The binder covers a patch on the ferric uptake regulation protein of Candidatus Cloacimonadota formed by two helices and the loop between them, where leucine, valine and alanine side chains lie among serines and charged residues. It is a helical minibinder of 93 residues that meets this surface mainly through its second helix.

Target sequence: MEDYTKLFDTYLNSRKMKLTASRRLILEAVFSLHEHFDAEQLHQVLRSASQDISLATVYRTLPLLLQAGLIQPSPRPGARGMYEHIWGHPRHAHWVCVRCGAVQETPLDSVDPILAREARNLKFETQETSVEVKGLCWKCQNSANDSQ

Starting binder sequence: QRARREISRLDRELQRLIRRYRRLYRKFRRSSSDGERAEYREELLIELLRILILIRRLERLARQSNGPSRREARRLVRRYMREFMRLKRKARQ

Folding the sequences together gives this model.
Amino acid sequence: MEDYTKLFDTYLNSRKMKLTASRRLILEAVFSLHEHFDAEQLHQVLRSASQDISLATVYRTLPLLLQAGLIQPSPRPGARGMYEHIWGHPRHAHWVCVRCGAVQETPLDSVDPILAREARNLKFETQETSVEVKGLCWKCQNSANDSQ
Amino acid sequence: QRARREISRLDRELQRLIRRYRRLYRKFRRSSSDGERAEYREELLIELLRILILIRRLERLARQSNGPSRREARRLVRRYMREFMRLKRKARQ
């Protein structure tokens, strides 16, 4: 099971939702693509692989992936309405609430030079850096659920 | 040089995914409960999706390559597309 699958499952459970087969297939299509995509591209790939998933289901699942912090809108000019996955090539640390699944991001700019120095010391060729911090967001810290 | 390494990487990964599919297919065929069978079917569909996406990467790499690298990538695309179609038919039953 891929780490992004666990993240999405955790997020869905926090919203009292399930990682259905359709949601799982959409997730896998998203993370198998290397570049930005839109809902129609995602739907076409799923159809080509014999997945009987409606375009409507794709449109309903994309906001869930956004809220889980697994994709973001593409910042590139001309990529309006397109997305890209965050996981696998993060320029940001991801702060994941283990209760609600919300993801906040902080830049890795100040950490990158430290990691580059250590990679040189190890004679290591870095291809990918991922930083994830798990905890409780401010809302969950102040939630009435704490009385449970 | 870069293209050749990437073609080899994709070839190895496709072989790995197909082996994984075959293992899952055997478990699917041996399943005695409807729930267990449905879970294995879901995994088979995920592997088919992963295989197709890697074949599409190989197609793109072929278009971006010249000479021997293009010919090798095209050969692998044809090989893996035939295998994908066979596995797809098995999963739809």
């Amino acid at each position: 099971m891929e780490d992004y699958t666990k993240l999405f499952d955790t997020y869905l459970n926090s919203r009292k939702m399930k990682l259905t087969a359709s949601r799982r297939l959409i997730l896998e299509a998203v993370f198998s693509l290397h570049e930005h995509f839109d809902a129609e591209q995602l739907h076409q790939v799923l159809r080509s692989a014999s997945q009987d998933i409606s375009l409507a289901t794709v449109y309903r699942t994309l906001p869930l992936l956004l809220q889980a912090g697994l994709i973001q809108p593409s910042p590139r000019p001309g990529a309006r309405g397109m997305y890209e996955h965050i996981w696998g090539h993060p320029r940001h640390a991801h702060w994941v609430c283990v209760r609600c699944g919300a993801v906040q991001e902080t830049p890795l700019d100040s950490v990158d030079p430290i990691l580059a120095r250590e990679a040189r010391n190890l004679k290591f060729e870095t291809q990918e850096t991922s930083v994830e911090v798990k905890g409780l967001c401010w809302k969950c810290q102040n939630s009435a659920n704490d009385s449970q | 040089q870069r293209a050749r390494r990437e073609i080899s990487r994709l070839d190895r990964e496709l072989q790995r995914l197909i082996r994984r599919y075959r293992r899952l297919y055997r478990k699917f065929r041996r399943s005695s409960s409807d729930g267990e069978r449905a879970e294995y079917r879901e995994e088979l569909l995920i592997e088919l999706l992963r295989i197709l996406i890697l074949i599409r990467r190989l197609e793109r790499l072929a278009r971006q390559s010249n000479g021997p690298s293009r010919r090798e990538a095209r050969r692998l695309v044809r090989r893996y597309m035939r295998e994908f179609m066979r596995l797809k038919r098995k999963a739809r039953q």

All structures and binding outcomes here are computational estimates, and none has been measured. Mutations are always in the binder, and each design is compared with the working design, the best so far, initially the starting sequence.

Applied to the working design, phenylalanine in place of Leu49, valine in place of Arg50 and asparagine in place of Arg56 are predicted to disfavor binding. Leu49 sits mid-interface against target Leu25, Glu28, Ala29, Leu46 and Ala49, Arg50 forms a salt bridge with target Glu28, and Arg56 only grazes the surface. The variant has no reliable pose, so crowding and loss of the charge pair are only possible explanations.

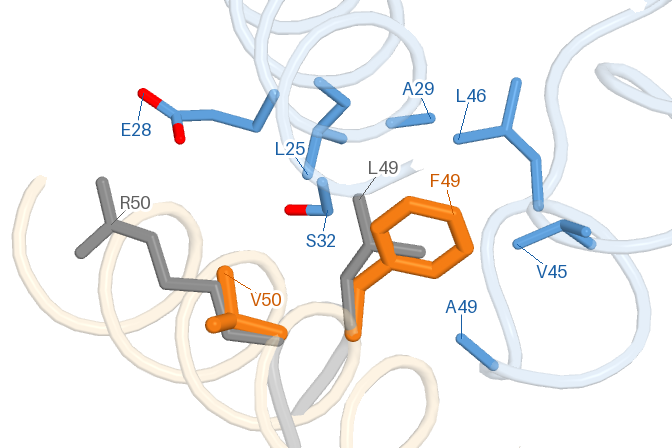
Phenylalanine in place of Leu49 and valine in place of Arg50 are overlaid on the earlier pose near target Leu25 and Glu28, with old side chains gray, new ones orange and target residues blue. Dashes in these pictures mark polar contacts in a single prediction; the description keeps to bonds found in a majority of the models.

When you put alanine in place of Arg2, valine in place of Leu52 and valine in place of Ile53, predicted affinity rises. Position 2 makes no steady contact. Val52 keeps target Ser48 but gives up target Ala49, while Val53 keeps target Ser32 and Val45 and adds Leu33. Binder Leu49 also gains target Val45, although binder Lys88 leaves target Ser50. Smaller side chains may let the helix settle better. This becomes the working design.

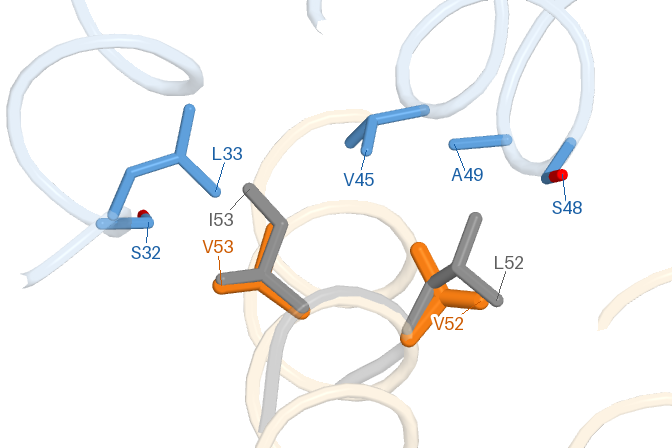
Valines in place of Leu52 and Ile53 appear near target Ser32, Leu33 and Ser48, with the old binder overlaid on the new pose.

The next design has glycine in place of Glu43, valine in place of Arg50 and histidine in place of Arg92. The computed outcome for binding is a steep decline. Arg92 hardly meets the target, but Glu43 and Arg50 pair with target Arg24 and Glu28, respectively. No dependable pose emerges; removing both salt bridges and introducing a helix-loosening glycine could each contribute.

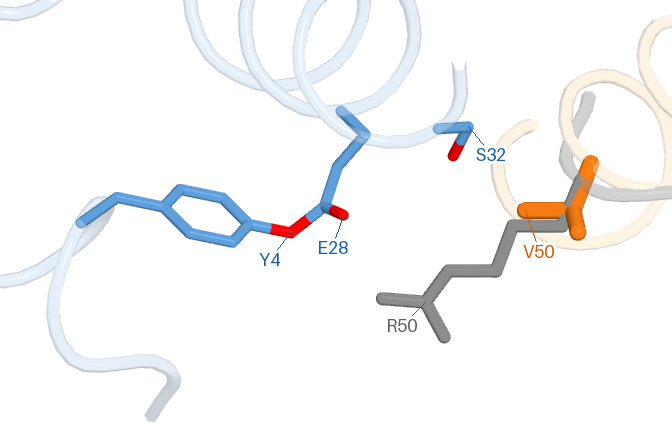
Valine in place of Arg50 is shown with target Tyr4, Glu28 and Ser32.

Leucine in place of Glu42 appears, in the model, to improve binding greatly. The glutamate rests on target Ala21 and pairs with target Arg24. Leucine packs against both and reaches target Leu25 too, suggesting that nonpolar coverage here is worth more than the salt bridge. Although binder Val53 loses target Leu33, the mutation is carried forward.

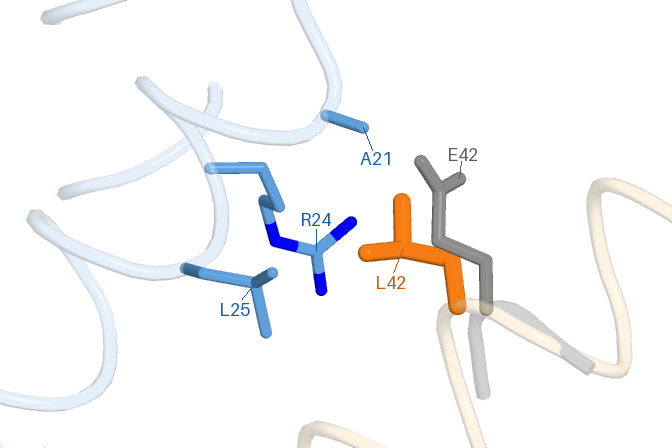
Leucine in place of Glu42 is shown with target Ala21, Arg24 and Leu25.

Applied to this working design, methionine in place of Leu49 is expected to disfavor binding. Both residues touch target Leu25, Ala29, Val45, Leu46 and Ala49, so the contacts do not explain the loss. The more flexible methionine may cost more to hold still.

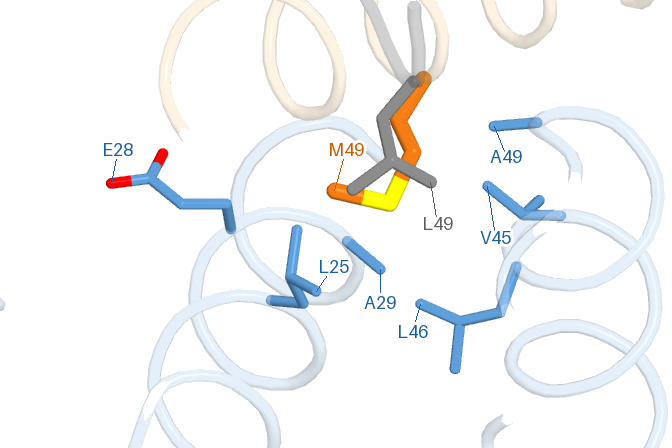
Methionine in place of Leu49 is shown among target Leu25, Ala29, Val45 and Leu46.

When you put tyrosine in place of Arg50, tyrosine in place of Val53 and leucine in place of Arg56, predicted affinity falls sharply. The old residues supply the salt bridge to target Glu28 and packing on target Ser32 and Val45. The variant cannot be placed with confidence, but it lacks that bridging charge, and its aromatic rings may be too bulky.

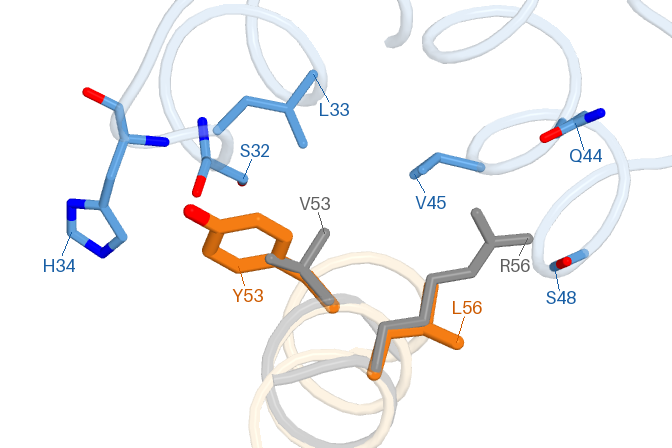
Tyrosine in place of Val53 and leucine in place of Arg56 are overlaid on the earlier pose near target Ser32 and Val45.

A single mutation follows: lysine in place of Leu48. The outcome for modelled binding is a decline. Leucine skims target Ala49, and lysine only skims target Ala49 and Ser50, gaining no salt bridge. Binder Leu42 also loses contact with target Arg24, but these small shifts offer no clear explanation.

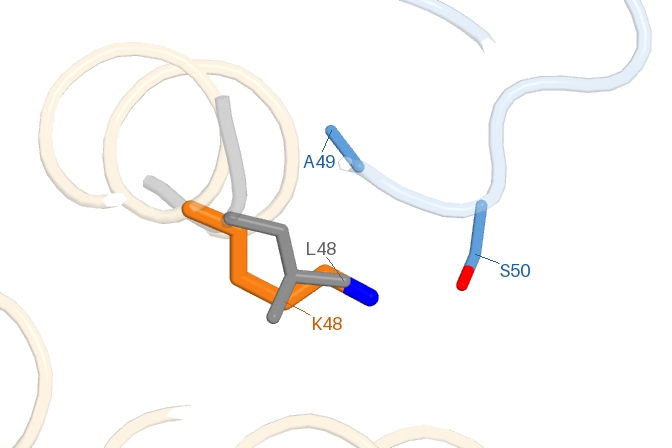
Lysine in place of Leu48 is shown with target Ala49 and Ser50.

Leucine in place of Ile46, isoleucine in place of Leu49 and lysine in place of Arg60 together appear to improve predicted binding. Binder Leu46 keeps target Arg24 and Glu28 and adds Leu25. Ile49 covers a narrower patch, target Leu25, Glu28 and Ala29. Lys60 pairs with target Glu35, whereas the arginine had no steady partner in the working design. Binder Arg50 and Val53 also gain packing on target Glu28 and Leu33, respectively. The fit along that target helix may be better, though no one mutation can be credited. All three enter the working design.

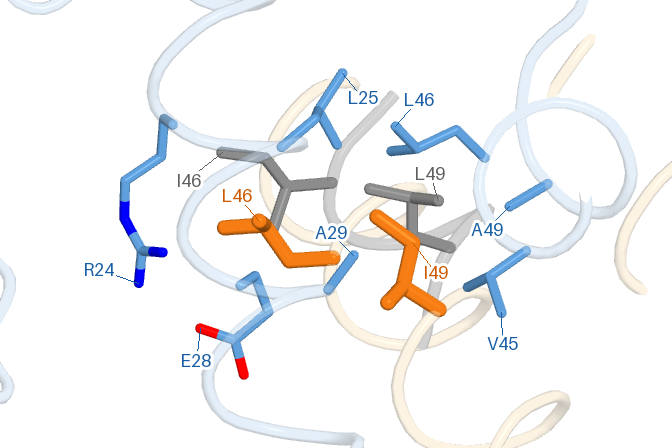
Leucine in place of Ile46 and isoleucine in place of Leu49 are shown with target Arg24, Leu25, Glu28 and Ala29.

Applied together, alanine in place of Arg16, glutamine in place of Leu45 and glutamate in place of Gln64 are computed to be binding-neutral. Positions 16 and 64 have no lasting target contact. Gln45 trades glancing contact with target Leu25 and Ala49 for packing on target Gln51, while the salt bridge from binder Lys60 disappears. These effects may be small or may cancel, and the working design stands.

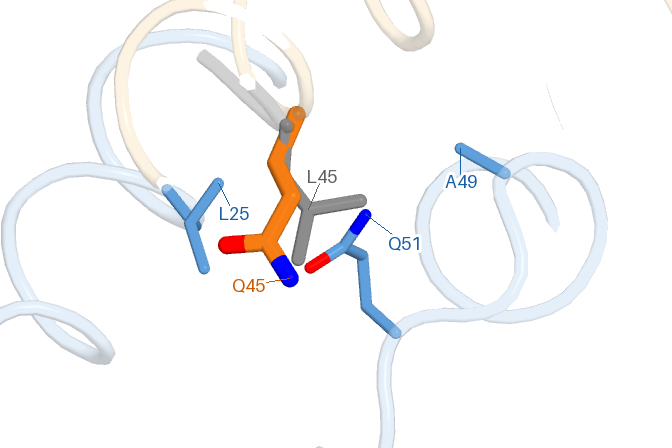
Glutamine in place of Leu45 is shown with target Leu25, Ala49 and Gln51.

When you put tyrosine in place of Leu48, phenylalanine in place of Arg57 and tyrosine in place of Lys60, expected affinity drops steeply. Leu48 and Arg57 only brush target Ala49 and His34, while Lys60 pairs with target Glu35. Without a trustworthy pose, the effect of three new rings cannot be separated from that of the lost charges.

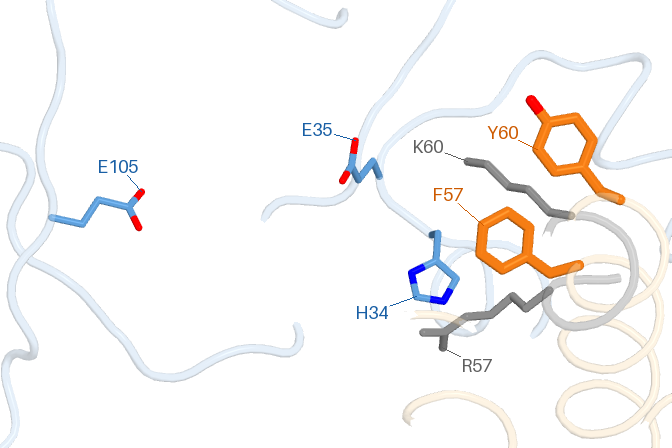
Phenylalanine in place of Arg57 and tyrosine in place of Lys60 are shown with target His34 and Glu35.

Another design has methionine in place of Arg57. The predicted outcome for binding is essentially no change. A faint contact with target His34 vanishes, and binder Phe84 gains one with target Ala49. Arg57 seems to contribute little, but it stays.

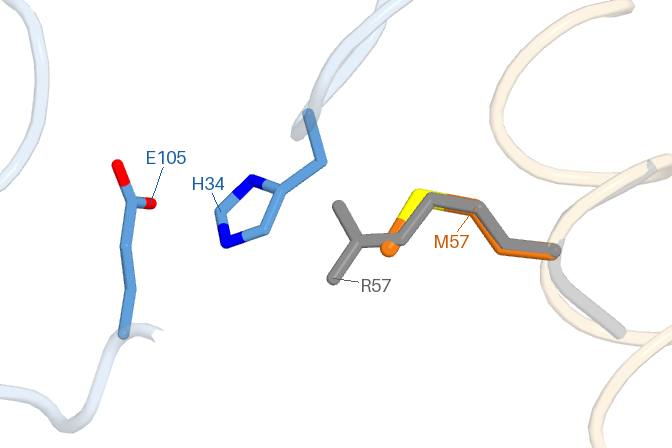
Methionine in place of Arg57 is shown with target His34 and Glu105.

Valine in place of Leu61 appears to have no appreciable effect on computed binding. Neither side chain steadily touches the target, which probably explains the indifference. Leucine is retained.

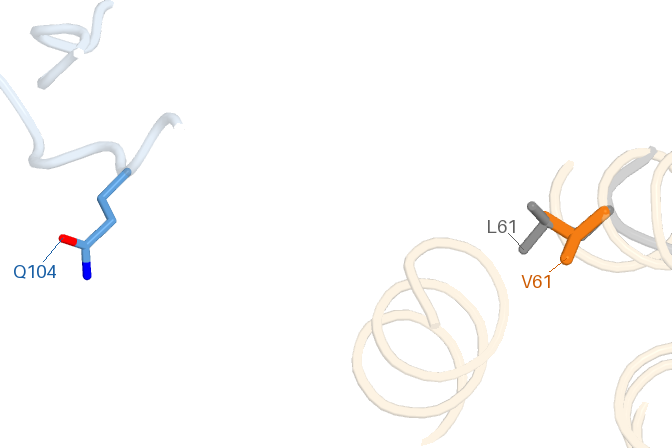
Valine in place of Leu61 is shown with target Gln104.

Applied alone, glutamine in place of Leu45 is predicted to be binding-neutral. It again exchanges marginal nonpolar contacts for target Gln51. This edge position seems to accept either side chain, and the mutation is not kept.

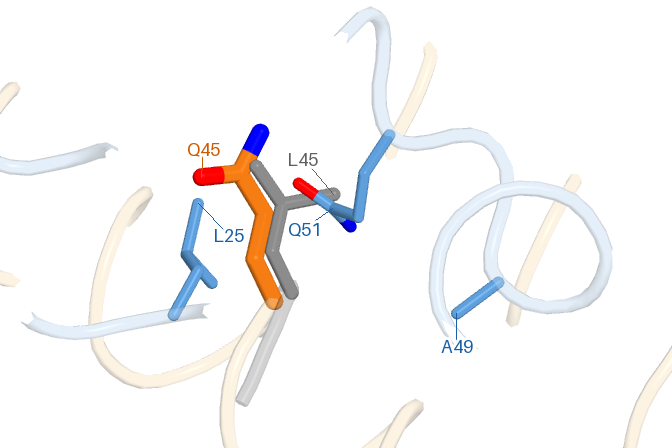
Glutamine in place of Leu45, as a single mutation, is shown with target Leu25, Ala49 and Gln51.

When you put glutamate in place of Gln64 by itself, modelled affinity holds. Neither residue finds a lasting partner on the target, and the working design is unchanged.

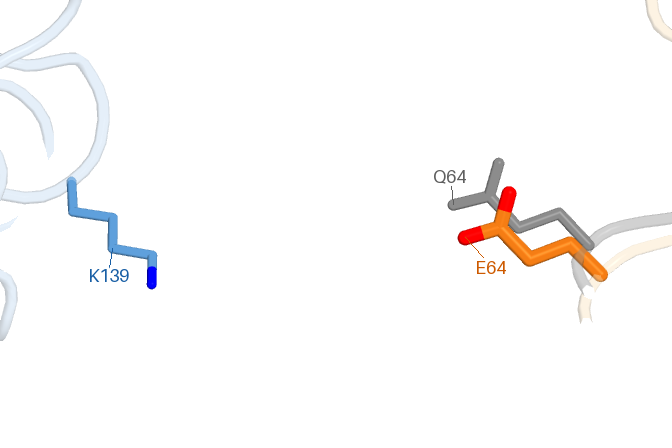
Glutamate in place of Gln64 is shown with target Lys139.

Three mutations are made together: arginine in place of Ile49, tyrosine in place of Arg50 and arginine in place of Lys60. The expected outcome for binding is a large decline. The old residues pack on target Leu25 and Ala29 and pair with target Glu28 and Glu35. The new pose is uncertain, but burying a charge at position 49 while removing its neighbor's salt bridge is plausibly costly.

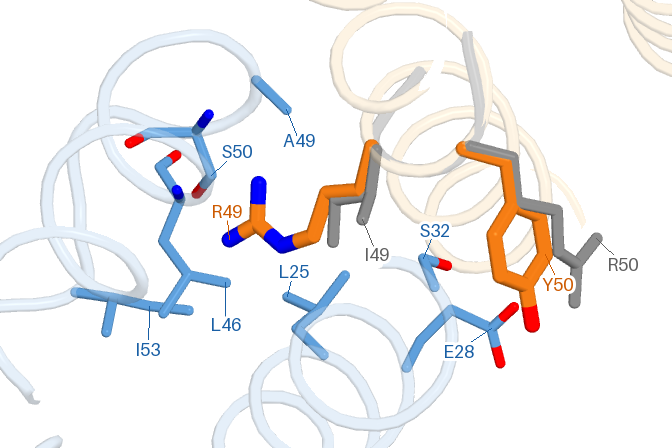
Arginine in place of Ile49 and tyrosine in place of Arg50 are overlaid on the earlier pose near target Leu25 and Glu28.

Asparagine in place of Gln1, leucine in place of Val52 and aspartate in place of Asn66 appear to impair predicted binding. Positions 1 and 66 lie in loops without steady target contact. Valine touches target Ser48, and leucine adds target Val45 and Ala49, so more contact need not mean a better fit. The result agrees with the earlier gain on introducing Val52, though neither design isolates that position.

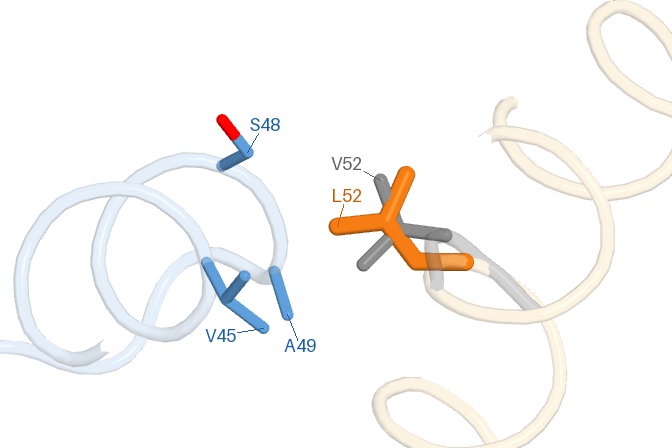
Leucine in place of Val52 is shown with target Val45, Ser48 and Ala49.

The best design overall carries Ala2, Leu42, Leu46, Ile49, Val52, Val53 and Lys60. Its interface is confidently modelled, and it is predicted to bind far better than the starting binder.

Final binder sequence: QAARREISRLDRELQRLIRRYRRLYRKFRRSSSDGERAEYRLELLLELIRIVVLIRRLEKLARQSNGPSRREARRLVRRYMREFMRLKRKARQ

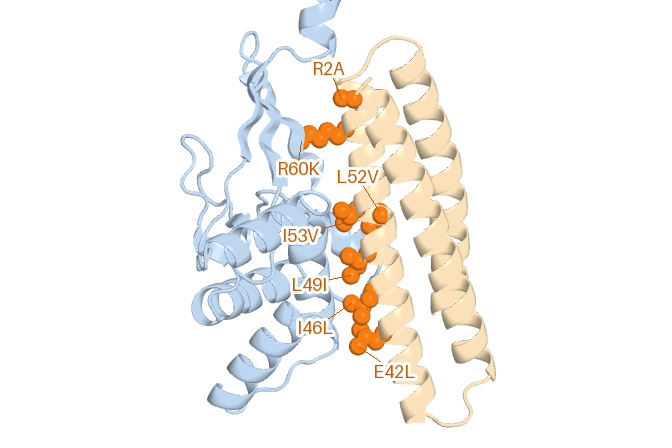
The final complex has the target in pale blue and the binder in pale orange, with side chains that differ from the start as orange spheres.

Against this target, the predictions favor a helix with an aliphatic face. Binder Leu42, Leu46 and Ile49 gather around target Leu25, and leucine at position 42 is the one gain traced to a single mutation. Position 49 suits leucine or isoleucine; methionine fares worse than leucine, and designs containing phenylalanine or arginine there also lose ground. Compact valines appear to suit position 52, against target Ser48, and position 53, against target Ser32, Leu33 and Val45, although that evidence comes from combined mutations.

Beside this face, the predictions favor keeping binder Arg50 paired with target Glu28: every design lacking it does worse, though each has other mutations too. The pairing of binder Lys60 with target Glu35 seems less essential, and binder positions 45, 57, 61 and 64 tolerate the single substitutions tried. The models argue against lysine at binder position 48, charge in the nonpolar center, and adding several aromatic rings along the binding helix.